Side-chain swaps in a minibinder against Lachnospiraceae thioredoxin

The target was thioredoxin from Lachnospiraceae, a member of a family of small redox proteins. The site combined strand, helix and loop residues in a largely polar, charged surface with an accessible phenylalanine.

Target sequence: MAVRVSKTDFEEKVLKEKLPVLVDFYSDSCVACKKLAPVLGNAEDDYEDKIKVYKVNTNFDVELAEQYEVQANPTLILFKDGQAKDRKTGALKQAELNSWIEGLL

Starting 67-residue minibinder: GKYREALLELLKQIEYIADDPDDRAEAKDFVRNAAKKKFKDLSEKEQRTLKKLAKDLGVPIDEYLNQ

The two are predicted to dock like this:
């Protein structure tokens, strides 16, 4: 399960990270978020040392969700060099996620 | 009243729906603390959080916020 980040550690763990960072914005009841979680777990393992994976709870980190204009859960945002580079909304299948990650490595 | 009953329902849904035990504990603590006040006496941030959590968990509270 990806480590949860909040407003207090987002800069250090996401914006200052040298590897690309995948951030999963989720909520507690979201079925699509629950389907996405194992797919992200596989990617975290398969791309170990090439990416970092974190998650943000949009119910409790409202300021982060607003800052990045997250309007639907799940939303995946890929960060590189301290900048949000691309995003996808909804539960991605494994091949779709892997292709997206590899295109941005 | 109806507001307090809605908060009790919210606690029930947190227990059944939230998968992450830390999220579950945080959400329950938040709702219990919020229940000590009327909605209007919550901070702006607390009001926003309560509304988002209730919407996420499918507990209608908007019609009861003045109680």
């Amino acid at each position: 399960m990806a480590v949860r980040v909040s407003k207090t550690d987002f800069e250090e763990k996401v914006l200052k990270e040298k590897l690309p960072v995948l951030v999963d914005f989720y909520s507690d009841s979201c079925v699509a978020c629950k389907k996405l979680a194992p797919v992200l777990g596989n990617a975290e393992d398969d791309y170990e040392d090439k990416i970092k994976v974190y998650k943000v709870n949009t119910n409790f980190d409202v300021e982060l969700a607003e800052q990045y204009e997250v309007q639907a859960n799940p939303t995946l945002i890929l960060f590189k060099d301290g900048q949000a580079k691309d995003r996808k909304t909804g539960a991605l299948k494994q091949a779709e996620l892997n292709s997206w990650i590899e295109g941005l490595l | 009243g109806k507001y307090r009953e809605a908060l009790l329902e919210l606690l029930k849904q947190i227990e059944y729906i939230a998968d992450d035990p830390d999220d579950r504990a945080e959400a329950k603590d938040f709702v219990r603390n919020a229940a000590k006040k009327k909605f209007k006496d919550l901070s702006e941030k607390e009001q926003r959080t309560l509304k988002k959590l209730a919407k996420d968990l499918g507990v209608p509270i908007d019609e009861y916020l003045n109680q």

All structures and effects on binding were computed rather than measured, with each outcome reflecting how a structure prediction model judged the interface. Below, thioredoxin residues are marked as the target's, and all others belong to the binder.

In the starting model, Asp19 and Asp20 formed salt bridges with target Lys34 and Lys55, respectively, while Asp23 and Glu26 both paired with target Arg4. Side chains from helices 2 and 3 surrounded target Phe60, and Asp56 hydrogen bonded to the target's Ser27–Ser29 loop and Asn59. This design was the first baseline, and each mutant was compared with the baseline from which it was made.

Asp20→Lys, in the loop after helix 1, was predicted to be deleterious. The aspartate had paired with target Lys55, and the mutant could not be placed reliably. The charge reversal probably turned an attraction into a repulsion.

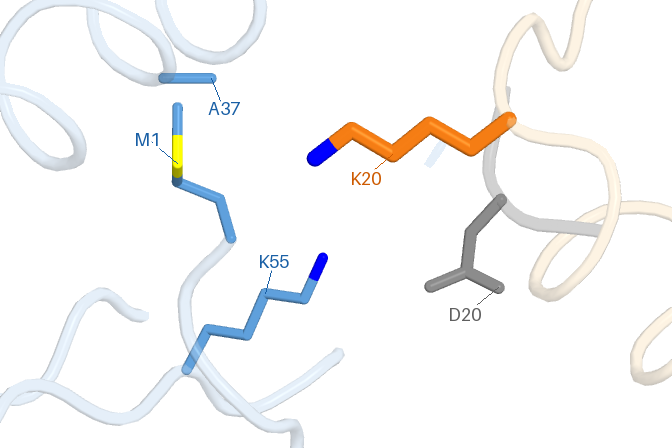
Asp20→Lys with target Met1, Ala37 and Lys55, showing the old side chain in gray, the new one in orange and target residues in blue. Throughout, dashed lines are the polar contacts of just the one model drawn; the description keeps to bonds found in a majority of the models.

Ala27→Leu/Asp56→Arg was disfavored by the calculation and gave no dependable binding geometry. Ala27 in helix 2 had rested against target Phe60, and Asp56 in helix 3 had hydrogen bonded to target Ser27, Ser29, Asn59 and the loop backbone. Arginine cannot accept hydrogen bonds as a carboxylate does, and leucine may have crowded the ring, so either swap could have been responsible.

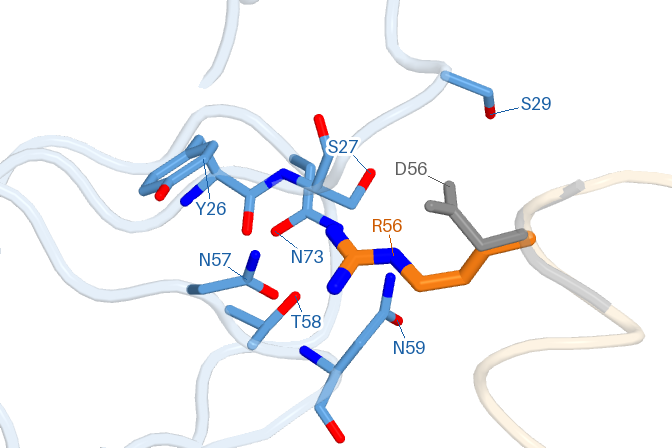
Asp56→Arg, laid onto the baseline pose, with target residues including Ser27, Ser29 and Asn59.

With Lys52→Ala in helix 3, the modelled interface improved. Lysine had lain against target Val62, whereas alanine only grazed target Asn59 and Val62. A small, helix-favoring residue may have suited this spot better than a long, charged one. The mutant became the baseline.

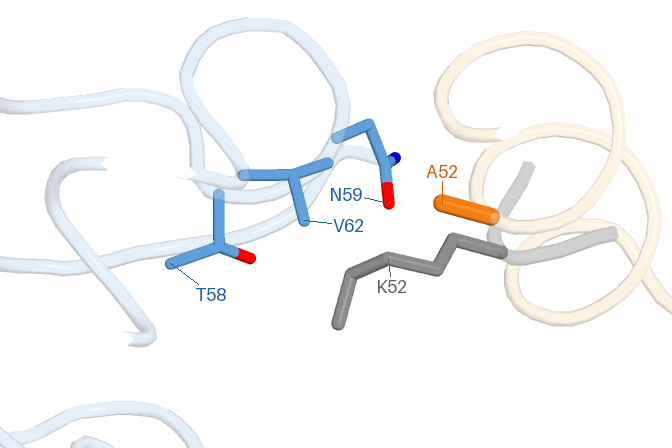
Lys52→Ala with target Thr58, Asn59 and Val62.

Ala52→Glu/Asp56→Lys made the modelled interaction much weaker, and no convincing complex emerged. The swaps put a charge beside target Val62 and replaced the hydrogen-bond acceptor at the target's serine loop with a donor. The latter seemed the likelier cause, although the two were not separated.

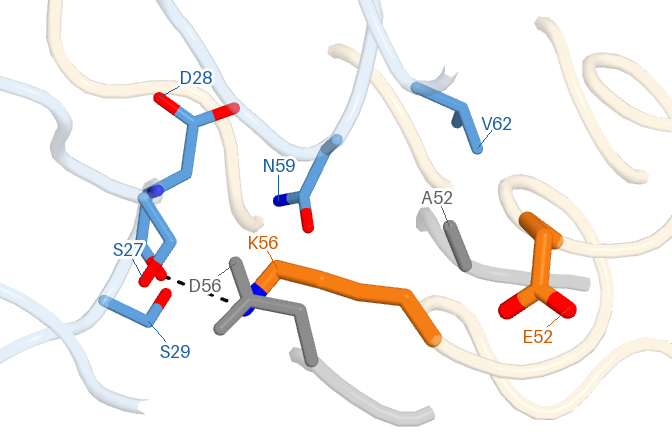
Ala52→Glu/Asp56→Lys with target Ser27, Asp28, Ser29, Asn59 and Val62.

After Leu57→Arg in helix 3, the modelled interface deteriorated. Leucine had only brushed target Asp28 and Ser29, while arginine lay against target Asp28 and formed a salt bridge with it. The contacts did not explain the loss, and an added ion pair was evidently no guarantee of improvement.

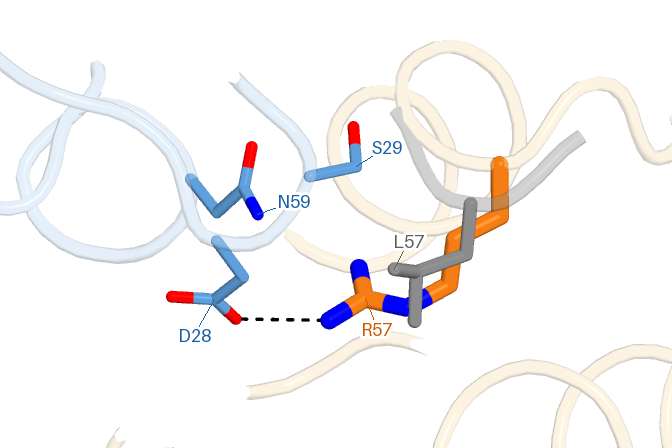
Leu57→Arg with target Asp28, Ser29 and Asn59.

Leu65→Lys was predicted to be neutral. Neither side chain made lasting contact with the target from this loop near the C terminus, and the baseline kept its leucine.

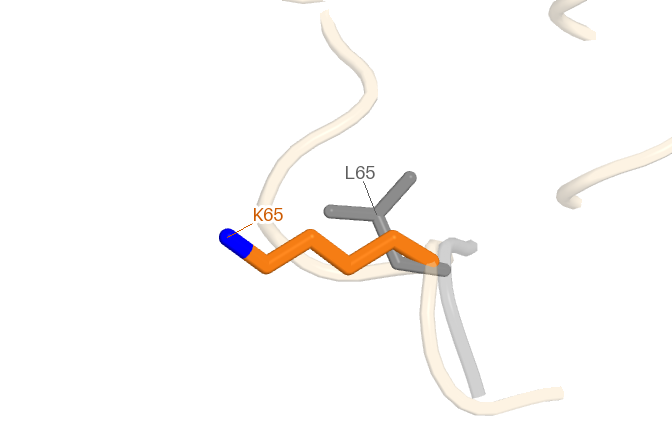
Leu65→Lys, with no target residue near enough to be drawn.

Ile17→Asn/Asp23→Asn was strongly disfavored by the calculation, which left the binder's placement uncertain. Ile17 in helix 1 had touched target Ser29 and made a backbone hydrogen bond to target Lys34. Asp23 in helix 2 had paired with target Arg4 and hydrogen bonded to target Tyr26. The loss of nonpolar bulk, of negative charge or of both could have accounted for the result.

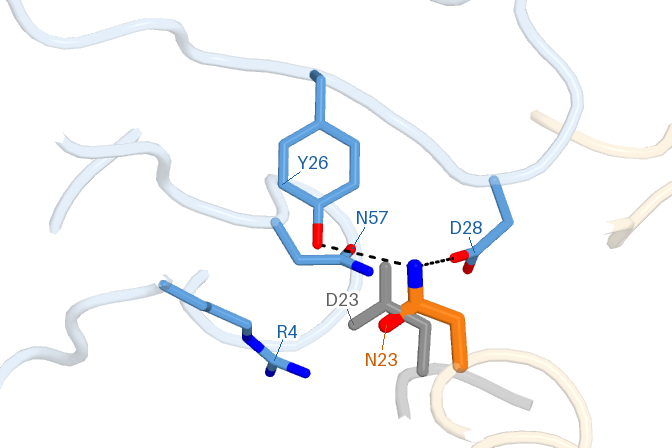
Asp23→Asn with target Arg4, Tyr26, Asp28 and Asn57.

For Asp23→Leu/Thr49→Gln, the predicted effect was severely deleterious, with no well-defined complex. Leucine could not reproduce the aspartate's polar bonds to target Arg4 and Tyr26. In helix 3, the longer glutamine may also have fitted poorly where Thr49 had met target Phe60.

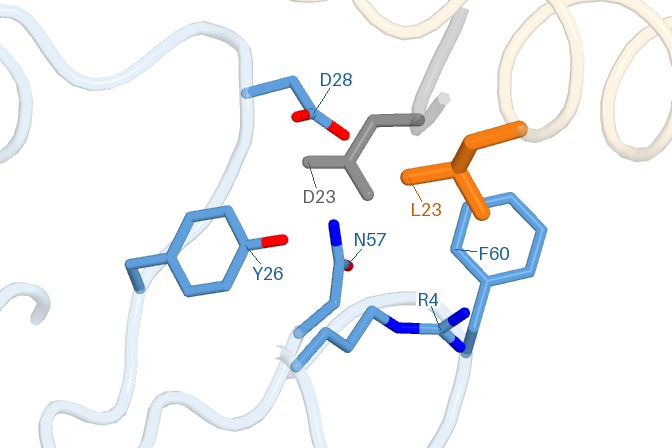
Asp23→Leu with target Arg4, Tyr26, Asp28, Asn57 and Phe60.

Lys38→Ala weakened the modelled interaction greatly. This loop lysine had no persistent contact with the target, yet the mutant could not be positioned with confidence. The contacts offered no explanation, though an indirect effect on the binder's fold was possible.

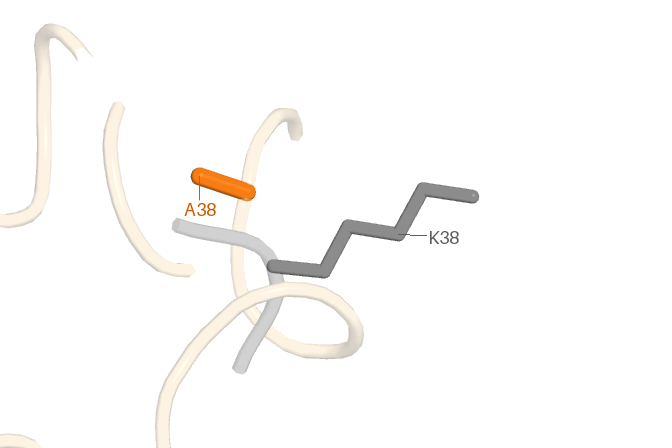
Lys38→Ala, laid onto the baseline pose, with no target residue near enough to be drawn.

Asp19→Glu/Arg48→Gln was neither favored nor disfavored by the calculation and was not carried forward. Glu19 preserved the loop's salt bridge to target Lys34. In helix 3, the bridge from Arg48 to target Glu66 gave way to a glancing contact with target Val62. That bridge appeared dispensable, unless the two swaps offset each other.

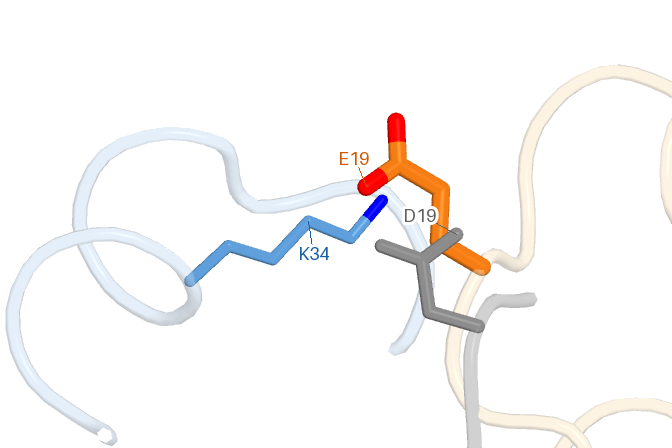
Asp19→Glu with target Lys34.

With Arg48→Gln/Asp56→Thr, the modelled interface deteriorated sharply and no reliable pose remained. Because Gln48 had been tolerated alongside Glu19, suspicion fell mainly on Thr56. Its short, branched, neutral side chain probably could not sustain the hydrogen bonds to target Ser27, Ser29 and Asn59.

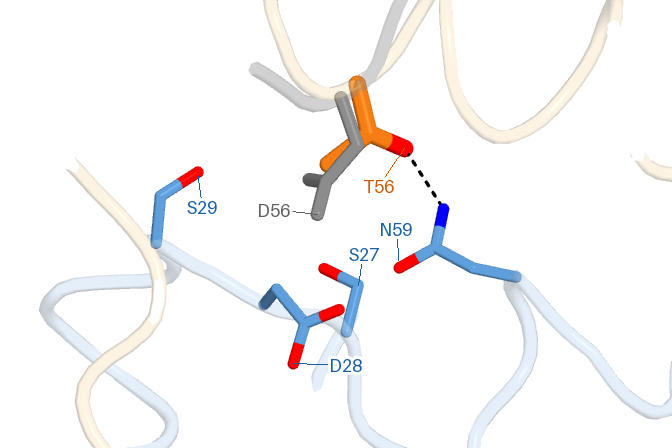
Asp56→Thr with target Ser27, Asp28, Ser29 and Asn59.

Phe30→Val/Lys45→Phe was predicted to be beneficial. Phe30 in helix 2 had leaned on target Phe60, while Lys45 in helix 3 had no stable partner on the target. Both new side chains just reached that ring, and Ile14, Ile17 and Ala18 gained contact with target Asp28. Redistributing bulk may have let the binder settle differently, but neither swap could be credited alone. Both entered the baseline.

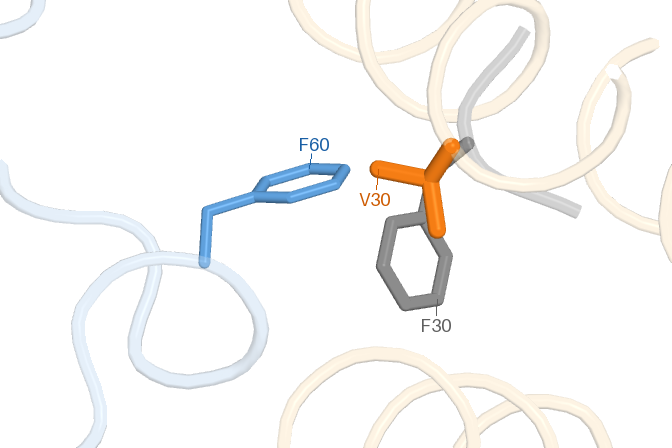
Phe30→Val with target Phe60.

Asp23→Gly/Ala52→Leu was heavily disfavored by the calculation, and the binding mode became uncertain. Glycine removed a side chain that had bonded to target Arg4, Tyr26 and Asn57, and it may also have loosened helix 2. Leucine added bulk near target Asn59 and Val62, with an unknown share in the outcome.

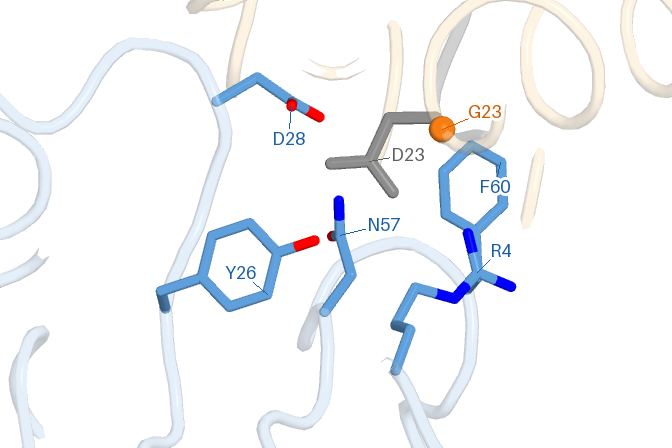
Asp23→Gly, laid onto the baseline pose, with target Arg4, Tyr26, Asp28, Asn57 and Phe60.

Asp23→Glu made the modelled interaction weaker. Glutamate kept the hydrogen bonds to target Tyr26 and Asn57 but touched target Arg4 without forming the salt bridge. Ile14 and Ile17 also lost contact with target Asp28, and the backbone bond from Ile17 to target Lys34 disappeared. Since the charge was unchanged, side-chain length appeared to matter here.

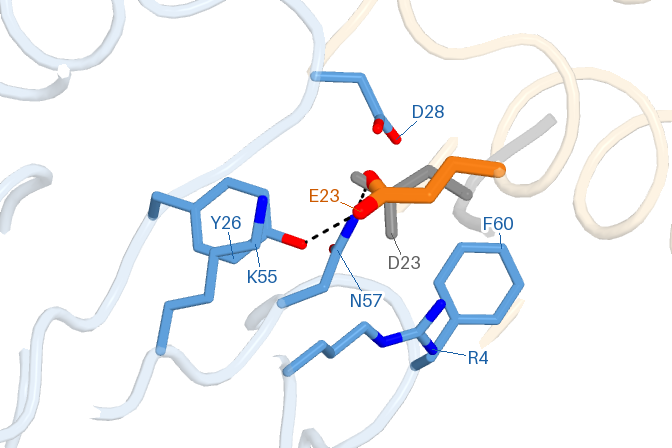
Asp23→Glu with target Arg4, Tyr26, Asp28, Lys55, Asn57 and Phe60.

Ala18→Val, in the loop after helix 1, was favored by the calculation and joined the baseline. Like alanine, valine sat against target Asp28, while Ile14, Ile17 and Asp23 ceased to pack against that residue. The larger side chain may have filled the space more effectively, although the contacts alone did not account for the gain.

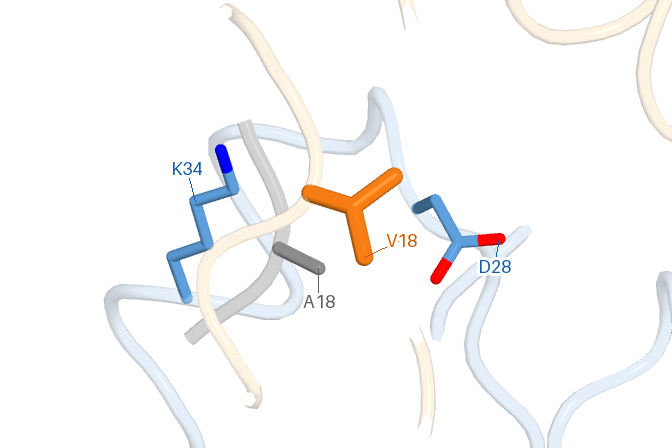
Ala18→Val with target Asp28 and Lys34.

Leu57→Asp was predicted to be highly deleterious and yielded no credible pose. Leucine had skimmed target Asp28 and Ser29, so the new carboxylate probably faced a like charge. Arginine had also been disfavored here, which suggested that the position preferred a nonpolar side chain, perhaps for the binder's own packing.

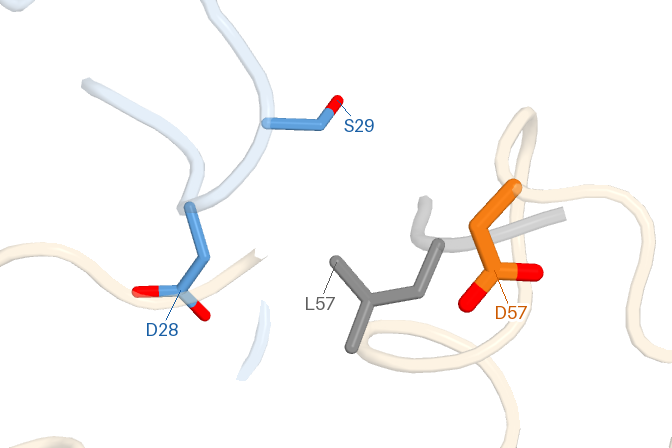
Leu57→Asp, laid onto the baseline pose, with target Asp28 and Ser29.

Glu26→Tyr/Asp56→Leu caused a large deterioration of the modelled interface, leaving the complex poorly defined. Glu26 in helix 2 had paired with target Arg4 and flanked target Phe60. Tyrosine lacked the charge for that pairing, and leucine offered no side-chain hydrogen bonds to the target's serine loop. Either loss could have contributed.

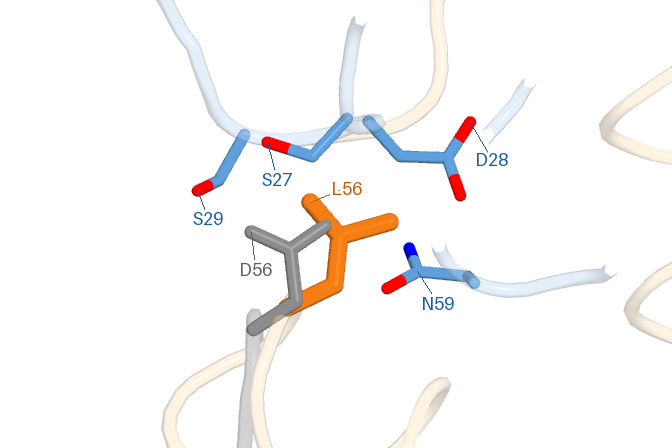
Asp56→Leu, laid onto the baseline pose, with target Ser27, Asp28, Ser29 and Asn59.

With Ala52→Phe/Asp56→Asn, the modelled interaction became far weaker and the binder had no trustworthy placement. Ala52 had sat against target Asn59, where a phenyl ring may not have fitted. Asparagine kept the shape of Asp56 but lost its charge and exchanged an acceptor oxygen for a donor group, which could have disrupted the hydrogen-bond network.

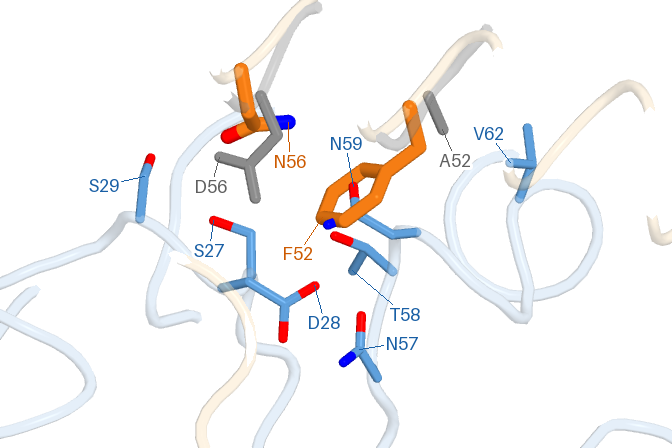
Ala52→Phe/Asp56→Asn with target residues including Ser27, Asp28, Ser29, Asn59 and Val62.

The best design in the series carried Ala18→Val/Phe30→Val/Lys45→Phe/Lys52→Ala. The calculation strongly favored it over the starting design, and its interface was predicted with confidence.

Best sequence: GKYREALLELLKQIEYIVDDPDDRAEAKDVVRNAAKKKFKDLSEFEQRTLKALAKDLGVPIDEYLNQ

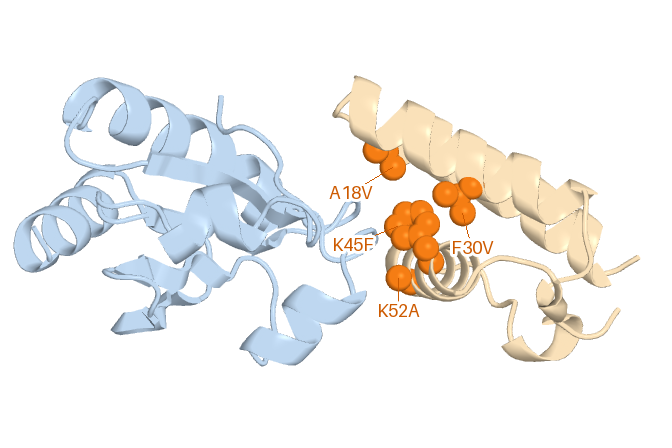
The whole final complex, with the target in pale blue, the binder in pale orange and side chains that differ from the start as orange spheres.

Overall, the predictions favored a binder with precisely placed acidic side chains. Aspartate was preferred at position 23, facing target Arg4, Tyr26 and Asn57, where even glutamate fell short. It also appeared important at position 56, facing the target's Ser27–Ser29 loop and Asn59, since every mutant lacking it was disfavored, although each carried a second swap. Both preferences held despite the nearby negative charge of target Asp28. Acidic residues at positions 19, 20 and 26 supplied further salt bridges to target Lys34, Lys55 and Arg4, respectively.

Around these polar contacts, the predictions favored valine at 18 against target Asp28, alanine at 52 against target Asn59, and the Val30/Phe45 pair near target Phe60, with Ile17, Ala27, Thr49 and Leu53 retained for packing. They argued against replacing Asp23 or Asp56, reversing the charge at 20, placing either charge at 57, or trimming Lys38 to alanine despite its lack of direct contact with the target.